Designing an antibody against the ribonuclease P protein of Halorhodospira

The target is the protein component of ribonuclease P from Halorhodospira, part of the enzyme that trims precursor transfer RNAs. Its binding site is an arginine-rich surface spanning strands and nearby helices and loops. The binder is an antibody Fv, made of heavy and light variable domains.

Target sequence: MSADERFPRGARLLRRREFEGVLRAPEWRTANRYFRVSARQNQCGRPRLGLAVPKRVLRLAIQRHRVKRIIRESFRVRQGGLPDHDFVVGVRGAVAEADNATLFSALEELWAHARGRPCDGS

Starting antibody: VH: EVQLVESGAEVKKPGSSVKVSCMASGGSFRGYLYSWVRQAPGQGLEWMGGIDTGLGRANYAQKFQGRVTITADASTSTVYMELSSLRSEDTAVYYCARINWIVVDDNTVSVIDVWGQGTTVTVSS VL: QSALTQPASLSGSPGQSITISCSGSSSKDIDWDEVSWYQQHPGKAPKLIIYDVDKRPSGVSDRLSGSKSGTTASLTISGLQAEDEADYYCSSEASDGGYVFGGGTKLTVL

In silico complex, binder last:
Amino acid sequence: MSADERFPRGARLLRRREFEGVLRAPEWRTANRYFRVSARQNQCGRPRLGLAVPKRVLRLAIQRHRVKRIIRESFRVRQGGLPDHDFVVGVRGAVAEADNATLFSALEELWAHARGRPCDGS
Amino acid sequence: EVQLVESGAEVKKPGSSVKVSCMASGGSFRGYLYSWVRQAPGQGLEWMGGIDTGLGRANYAQKFQGRVTITADASTSTVYMELSSLRSEDTAVYYCARINWIVVDDNTVSVIDVWGQGTTVTVSS
Amino acid sequence: QSALTQPASLSGSPGQSITISCSGSSSKDIDWDEVSWYQQHPGKAPKLIIYDVDKRPSGVSDRLSGSKSGTTASLTISGLQAEDEADYYCSSEASDGGYVFGGGTKLTVL
Repeated sequence: MSADERFPRGARLLRRREFEGVLRAPEWRTANRYFRVSARQNQCGRPRLGLAVPKRVLRLAIQRHRVKRIIRESFRVRQGGLPDHDFVVGVRGAVAEADNATLFSALEELWAHARGRPCDGS
Repeated sequence: EVQLVESGAEVKKPGSSVKVSCMASGGSFRGYLYSWVRQAPGQGLEWMGGIDTGLGRANYAQKFQGRVTITADASTSTVYMELSSLRSEDTAVYYCARINWIVVDDNTVSVIDVWGQGTTVTVSS
Repeated sequence: QSALTQPASLSGSPGQSITISCSGSSSKDIDWDEVSWYQQHPGKAPKLIIYDVDKRPSGVSDRLSGSKSGTTASLTISGLQAEDEADYYCSSEASDGGYVFGGGTKLTVL
């Protein structure tokens, strides 16, 4: 039984090269008070997610775990409407003091922006 | 290698408006944040505001709320800053600046990686 | 009235080391882990010299180094040369997405 059946391996940016490629050569970027998003069209036939939640921004492991969970859940719920892009979601320091509803609303704003972007093929 | 090319110097009367343009040339325009930073003669750098070209949203320093408008036109790869109700203390060099996100140890940090050459705006009667 | 305070001027002799401070007054709106430094020669646009507290862009001399302690960031220039005579600005992205610059330090090489 595959460990990835709940969050398919194809939905994750598994390799550092893939992660860094999106950040160095995005097709678009956007940010709000809480999150930064870099995105690039992929050839994988679905949206994929990478997370940039470093110790420098969120010093406590419980803080990082909470924010990673919120980002993953938001993406999971919205992925059906997202273009076939690789999305790297980074965090800003303000996330530490924001409640979950605020963080989910902030992510919704960014996903709504992403839904308006065409995926220009292969 | 992107370059930010700003419009030419302006001489304006008090109470009027000025609109400065900044064209991204030789590189990507979309997916970047752009800021306007001014510098009065003999003074330091002062952030005025910026625009997220992905969302089309501008953000302004409180000092300039209500007087500054920042817009972008993706079809011409150009960002604009318009400052209204000009006063003599608005005499300054106005820089456009591109904000980039750099990967450092699985982190992204925000920097101004490209500056325009600056546009001198002189406000005199 | 910057949230980031720098000395207005400093001077040094060729070959000396000099340190420019950038400090805050306990504001929580400044991300001290992302402080950048900019160098500006007269009549020119600023140039990024330090980012992420202590990182140098490609092409910037290793004589320039950055550090921080608490709510103070520092730029150190070793082996001072005439070309180091310039204005220096610290900067950080505020938690609300805006940018803050220090008041600037005029460095004179005598």

None of these antibodies has been made or assayed, so every structure and binding effect here is a prediction. Antibody residues carry H: for the heavy chain or L: for the light chain, and target residues have no prefix. Numbering runs sequentially along each chain. Each candidate adds one mutation to the best design so far, initially the starting antibody, and is compared with it.

Problem: What does H:Val103→Ile do in CDR-H3?

Solution: It is expected to hurt binding, and the starting design stays. Valine rests against Leu23 in a target helix. Isoleucine adds just one carbon, yet the model cannot place the resulting complex reliably, leaving no contacts to explain the loss.

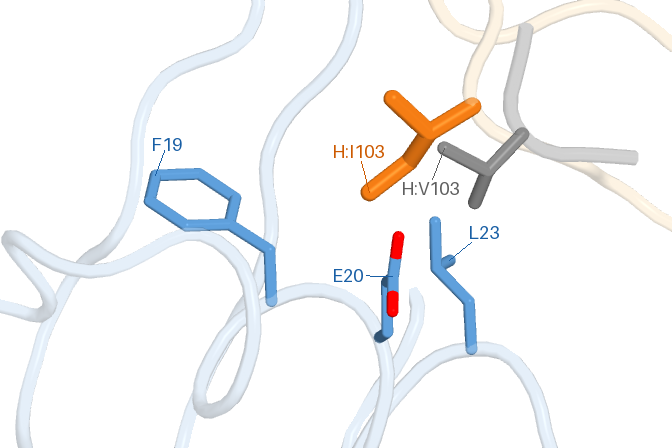
H:Val103→Ile near target Phe19, Glu20 and Leu23, with the old side chain gray, the new one orange and target residues blue. Only one of the repeated predictions is pictured each time, with dashes for its possible hydrogen bonds; the text goes by what most predictions agree on, which may be fewer bonds.

Problem: How does H:Thr108→Ile, in the same loop, fare?

Solution: This mutation is expected to help, and it is carried forward. Threonine touches Leu23 and forms a backbone hydrogen bond with Arg36. Isoleucine keeps both and also reaches Ala52, while H:Asp106 gains a hydrogen bond to the backbone of Lys55. Trading a hydroxyl for more hydrocarbon probably suits the nonpolar patch formed by Leu23 and Ala52.

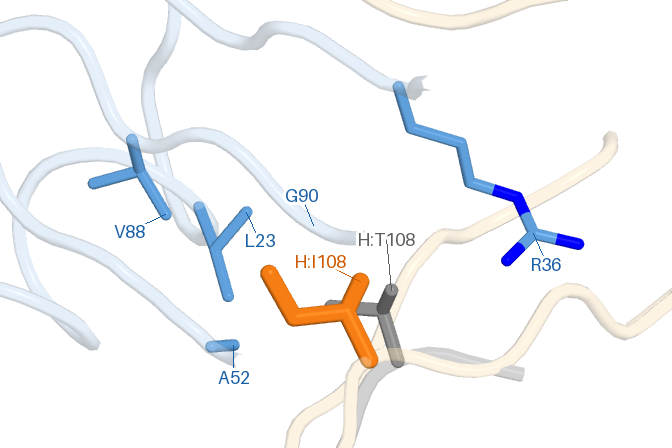
H:Thr108→Ile with target Leu23, Arg36, Ala52, Val88 and Gly90.

Problem: What follows from H:Leu33→Asp in CDR-H1?

Solution: Binding is expected to suffer badly, so the mutation is dropped. Leucine only grazes Arg29. Aspartate could in principle pair with that arginine, but the candidate yields no dependable binding arrangement. One possibility is that a charge here loses contact with water without finding a well-placed partner.

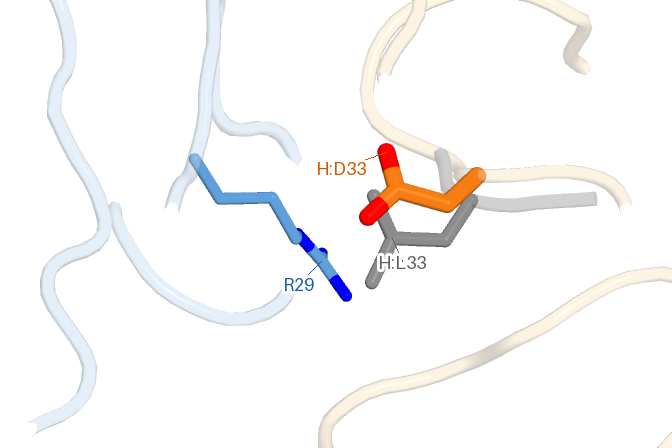
H:Leu33→Asp beside target Arg29.

Problem: And H:Leu33→Glu, with its longer side chain?

Solution: It too is expected to hurt greatly, and leucine stays. The light touch on Arg29 again gives way to a complex too uncertain to interpret. Since both acids do poorly, the charge is a likelier cause than insufficient reach.

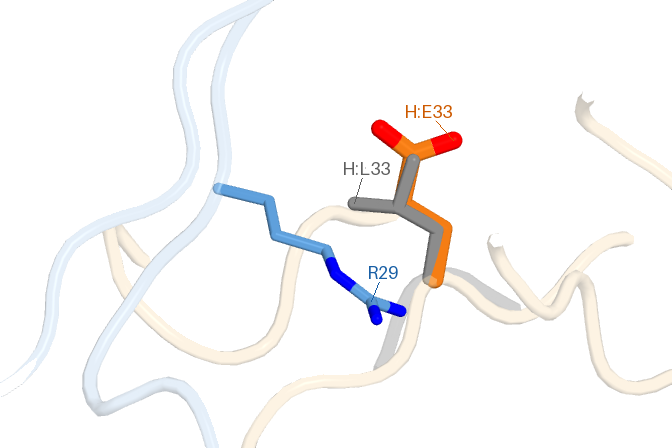
H:Leu33→Glu, overlaid on the earlier design's pose, beside target Arg29.

Problem: What happens with H:Val103→Leu?

Solution: It is expected to help a great deal, and this candidate becomes the best design so far. In the design carrying H:Ile108, valine lies against Glu20. Leucine instead meets Arg16 and Phe19 and makes a backbone hydrogen bond with Arg16, although H:Asn100 loses its hydrogen bond to Arg29. Leucine branches farther from the backbone than valine or isoleucine, which may let it settle against the aromatic ring and the hydrocarbon stem of the arginine.

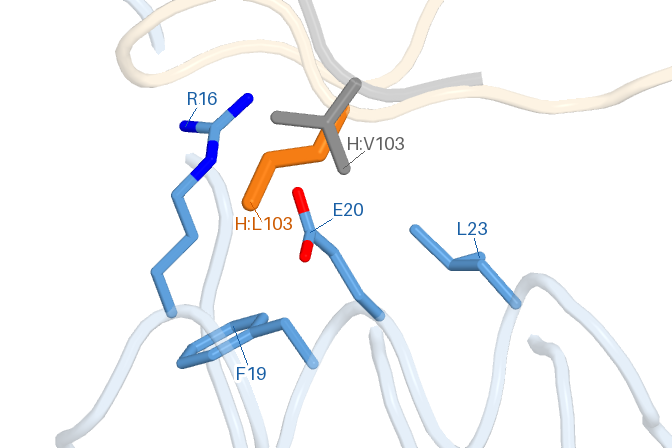
H:Val103→Leu among target Arg16, Phe19, Glu20 and Leu23.

Problem: What is the effect of H:Trp101→Glu in CDR-H3?

Solution: The mutation is expected to hurt severely and is discarded. Tryptophan spreads across Arg29, Thr30, Ala31, Arg36 and Val37, and has a backbone hydrogen bond with Arg29. With glutamate, no trustworthy complex emerges. The broad ring seems to anchor the interface in a way that a small acid cannot, even between arginines.

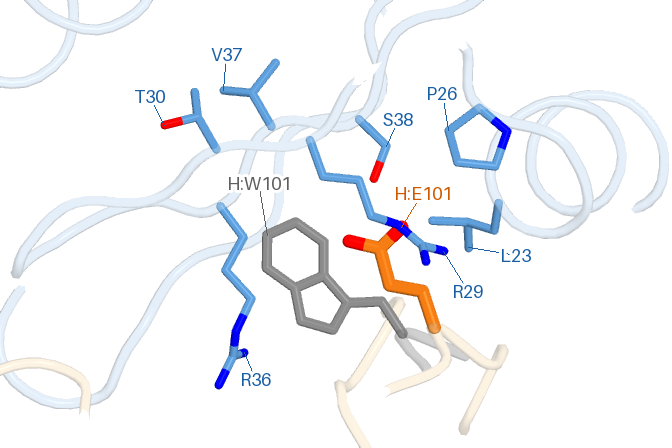
H:Trp101→Glu, overlaid on the earlier design's pose, with target Leu23, Pro26, Arg29, Thr30, Arg36, Val37 and Ser38.

Problem: Does L:Ser95→Thr in CDR-L3 change anything?

Solution: Predicted binding is about the same, so serine remains. Its backbone hydrogen bond with Arg92 disappears, and threonine merely brushes Arg33 and Arg92. That bond apparently contributes little.

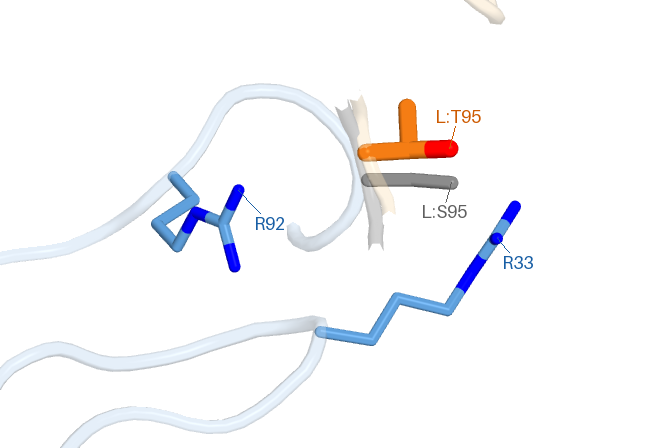
L:Ser95→Thr near target Arg33 and Arg92.

Problem: What comes of L:Asp33→Glu in CDR-L1?

Solution: It is expected to make little difference and is not kept. Aspartate lies against Arg56 and forms a backbone hydrogen bond with it. Glutamate preserves both and adds a salt bridge to Arg56, but elsewhere H:Arg30 comes close to the similarly charged Arg117. The two changes may offset each other, or the bridge may simply be worth little in competition with water.

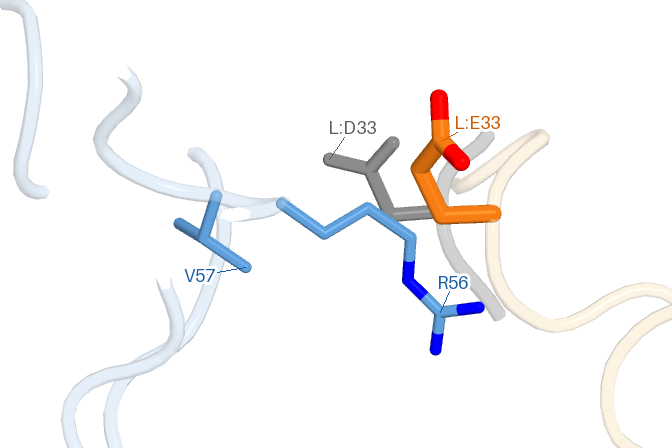
L:Asp33→Glu with target Arg56 and Val57.

Problem: How does H:Gly54→Ser in CDR-H2 compare?

Solution: The expected effect is neutral, and glycine stays. Serine retains glycine's backbone hydrogen bond with Arg117, touches Trp28 and hydrogen-bonds to the backbone of Arg29. Elsewhere, H:Tyr32 meets Pro26 and H:Asn100 regains its bond to Arg29, while H:Arg57 loses a hydrogen bond to His113. The added contacts bring no net gain, and the structure does not clearly show why.

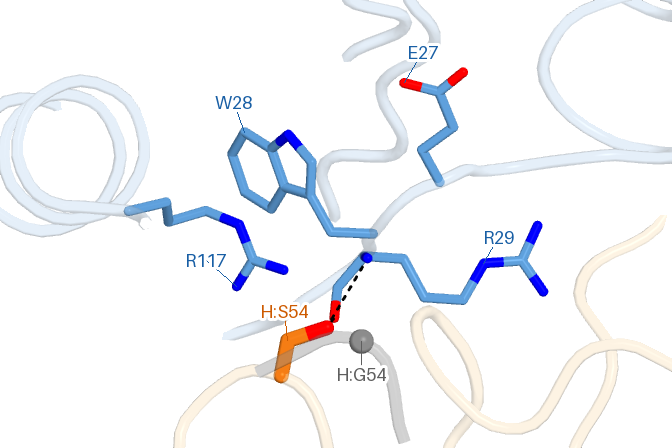
H:Gly54→Ser with target Glu27, Trp28, Arg29 and Arg117.

Problem: What about the isomer swap H:Leu103→Ile?

Solution: This is expected to hurt, so leucine is retained. Isoleucine still touches Phe19 and picks up Leu23, but gives up both the packing and the backbone hydrogen bond with Arg16. The two side chains are equal in size, so shape is the likely explanation, consistent with the earlier results for valine and isoleucine here.

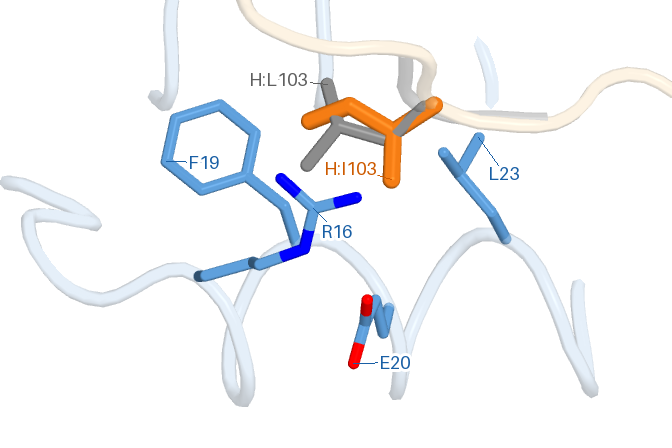
H:Leu103→Ile among target Arg16, Phe19, Glu20 and Leu23.

Problem: Where does H:Leu33→Met lead?

Solution: No real change in binding is expected, and the best design so far stands. Leucine now sits against Arg29, and methionine does likewise, though the backbone hydrogen bond between H:Gly54 and Arg117 is lost. A flexible nonpolar side chain appears to be an adequate substitute.

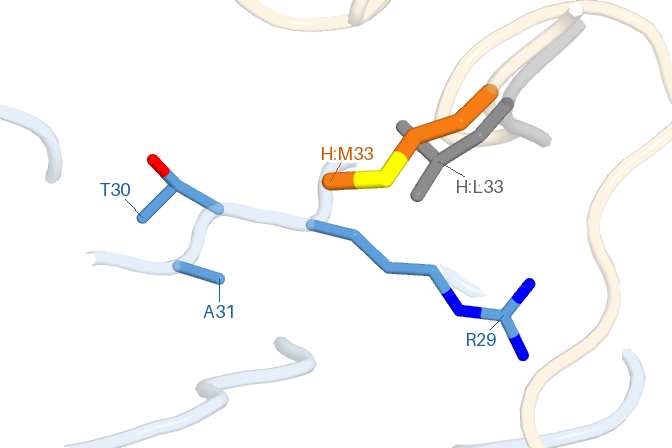
H:Leu33→Met near target Arg29, Thr30 and Ala31.

Problem: And what does H:Leu33→Ile do?

Solution: It is expected to leave binding much as it is, and is not adopted. Isoleucine takes over leucine's contact with Arg29. Taken with the methionine and the two acids, this suggests that the position needs nonpolar character but tolerates different shapes.

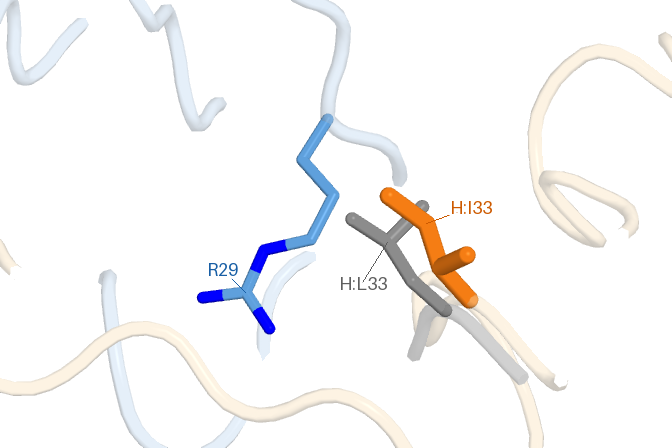
H:Leu33→Ile beside target Arg29.

Problem: On the light chain, what results from L:Asp33→Val?

Solution: The candidate is expected to bind about as well, and aspartate stays. Valine gives up the packing and backbone hydrogen bond with Arg56 and leans on Val57 instead, while H:Tyr32 gains contact with Pro26. Since aspartate, glutamate and valine perform alike, charge seems unimportant here.

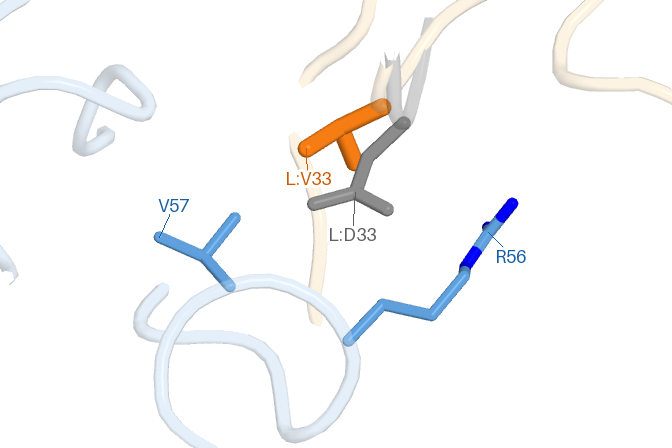
L:Asp33→Val with target Arg56 and Val57.

Problem: What does H:Asp52→Glu do in CDR-H2?

Solution: It is expected to help, and it is kept. Aspartate scarcely reaches Arg29 and Thr30, whereas glutamate rests against Thr30 and hydrogen-bonds to it. H:Asp105 also gains a backbone hydrogen bond with Arg16. The charge is unchanged, so the extra methylene probably helps by bringing the carboxylate within reach of its partner.

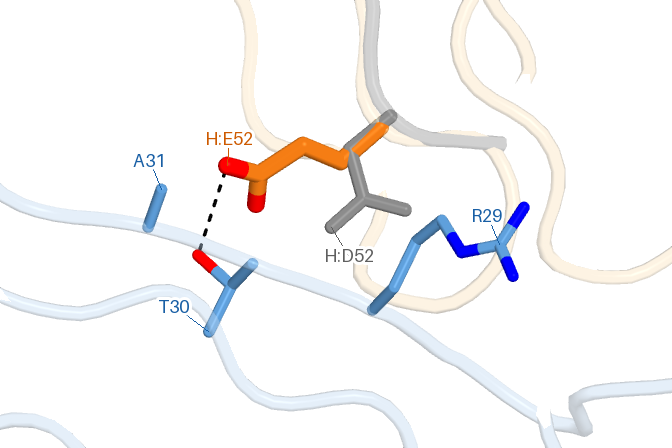
H:Asp52→Glu near target Arg29, Thr30 and Ala31.

The best design overall carries H:Asp52→Glu/H:Val103→Leu/H:Thr108→Ile. It is predicted to bind far better than the starting antibody, and its interface is modelled with confidence.

Final antibody: VH: EVQLVESGAEVKKPGSSVKVSCMASGGSFRGYLYSWVRQAPGQGLEWMGGIETGLGRANYAQKFQGRVTITADASTSTVYMELSSLRSEDTAVYYCARINWILVDDNIVSVIDVWGQGTTVTVSS VL: QSALTQPASLSGSPGQSITISCSGSSSKDIDWDEVSWYQQHPGKAPKLIIYDVDKRPSGVSDRLSGSKSGTTASLTISGLQAEDEADYYCSSEASDGGYVFGGGTKLTVL

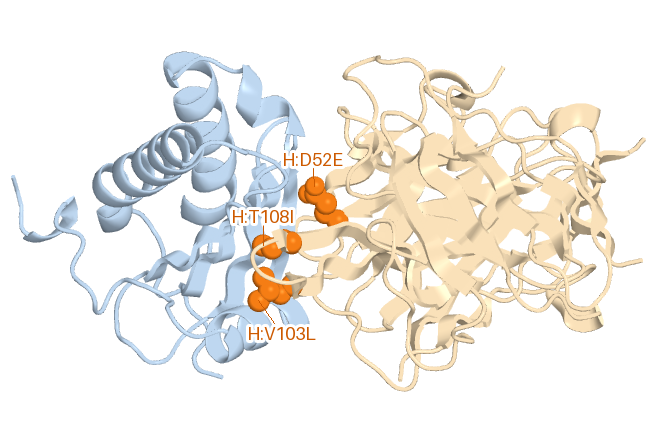
The whole final complex, with the target pale blue, the antibody pale orange and side chains that differ from the start as orange spheres.

For this target, the predictions favor an interface built on well-fitted nonpolar side chains in CDR-H3: tryptophan at H:101 across the target's strands, leucine at H:103 against Arg16 and Phe19, and isoleucine at H:108 against Leu23 and Ala52. They also favor a nonpolar residue at H:33 beside Arg29, and glutamate at H:52 to reach Thr30.

The light chain supplies modelled salt bridges, from L:Glu34 to Arg36, L:Asp52 to Arg56, and L:Glu93 to Arg36 and Arg92, though no candidate probes their importance. L:33, L:95 and H:54 tolerate the substitutions tried. The predictions argue against valine or isoleucine at H:103, against acids at H:33 and against glutamate at H:101, however inviting the neighboring arginines look.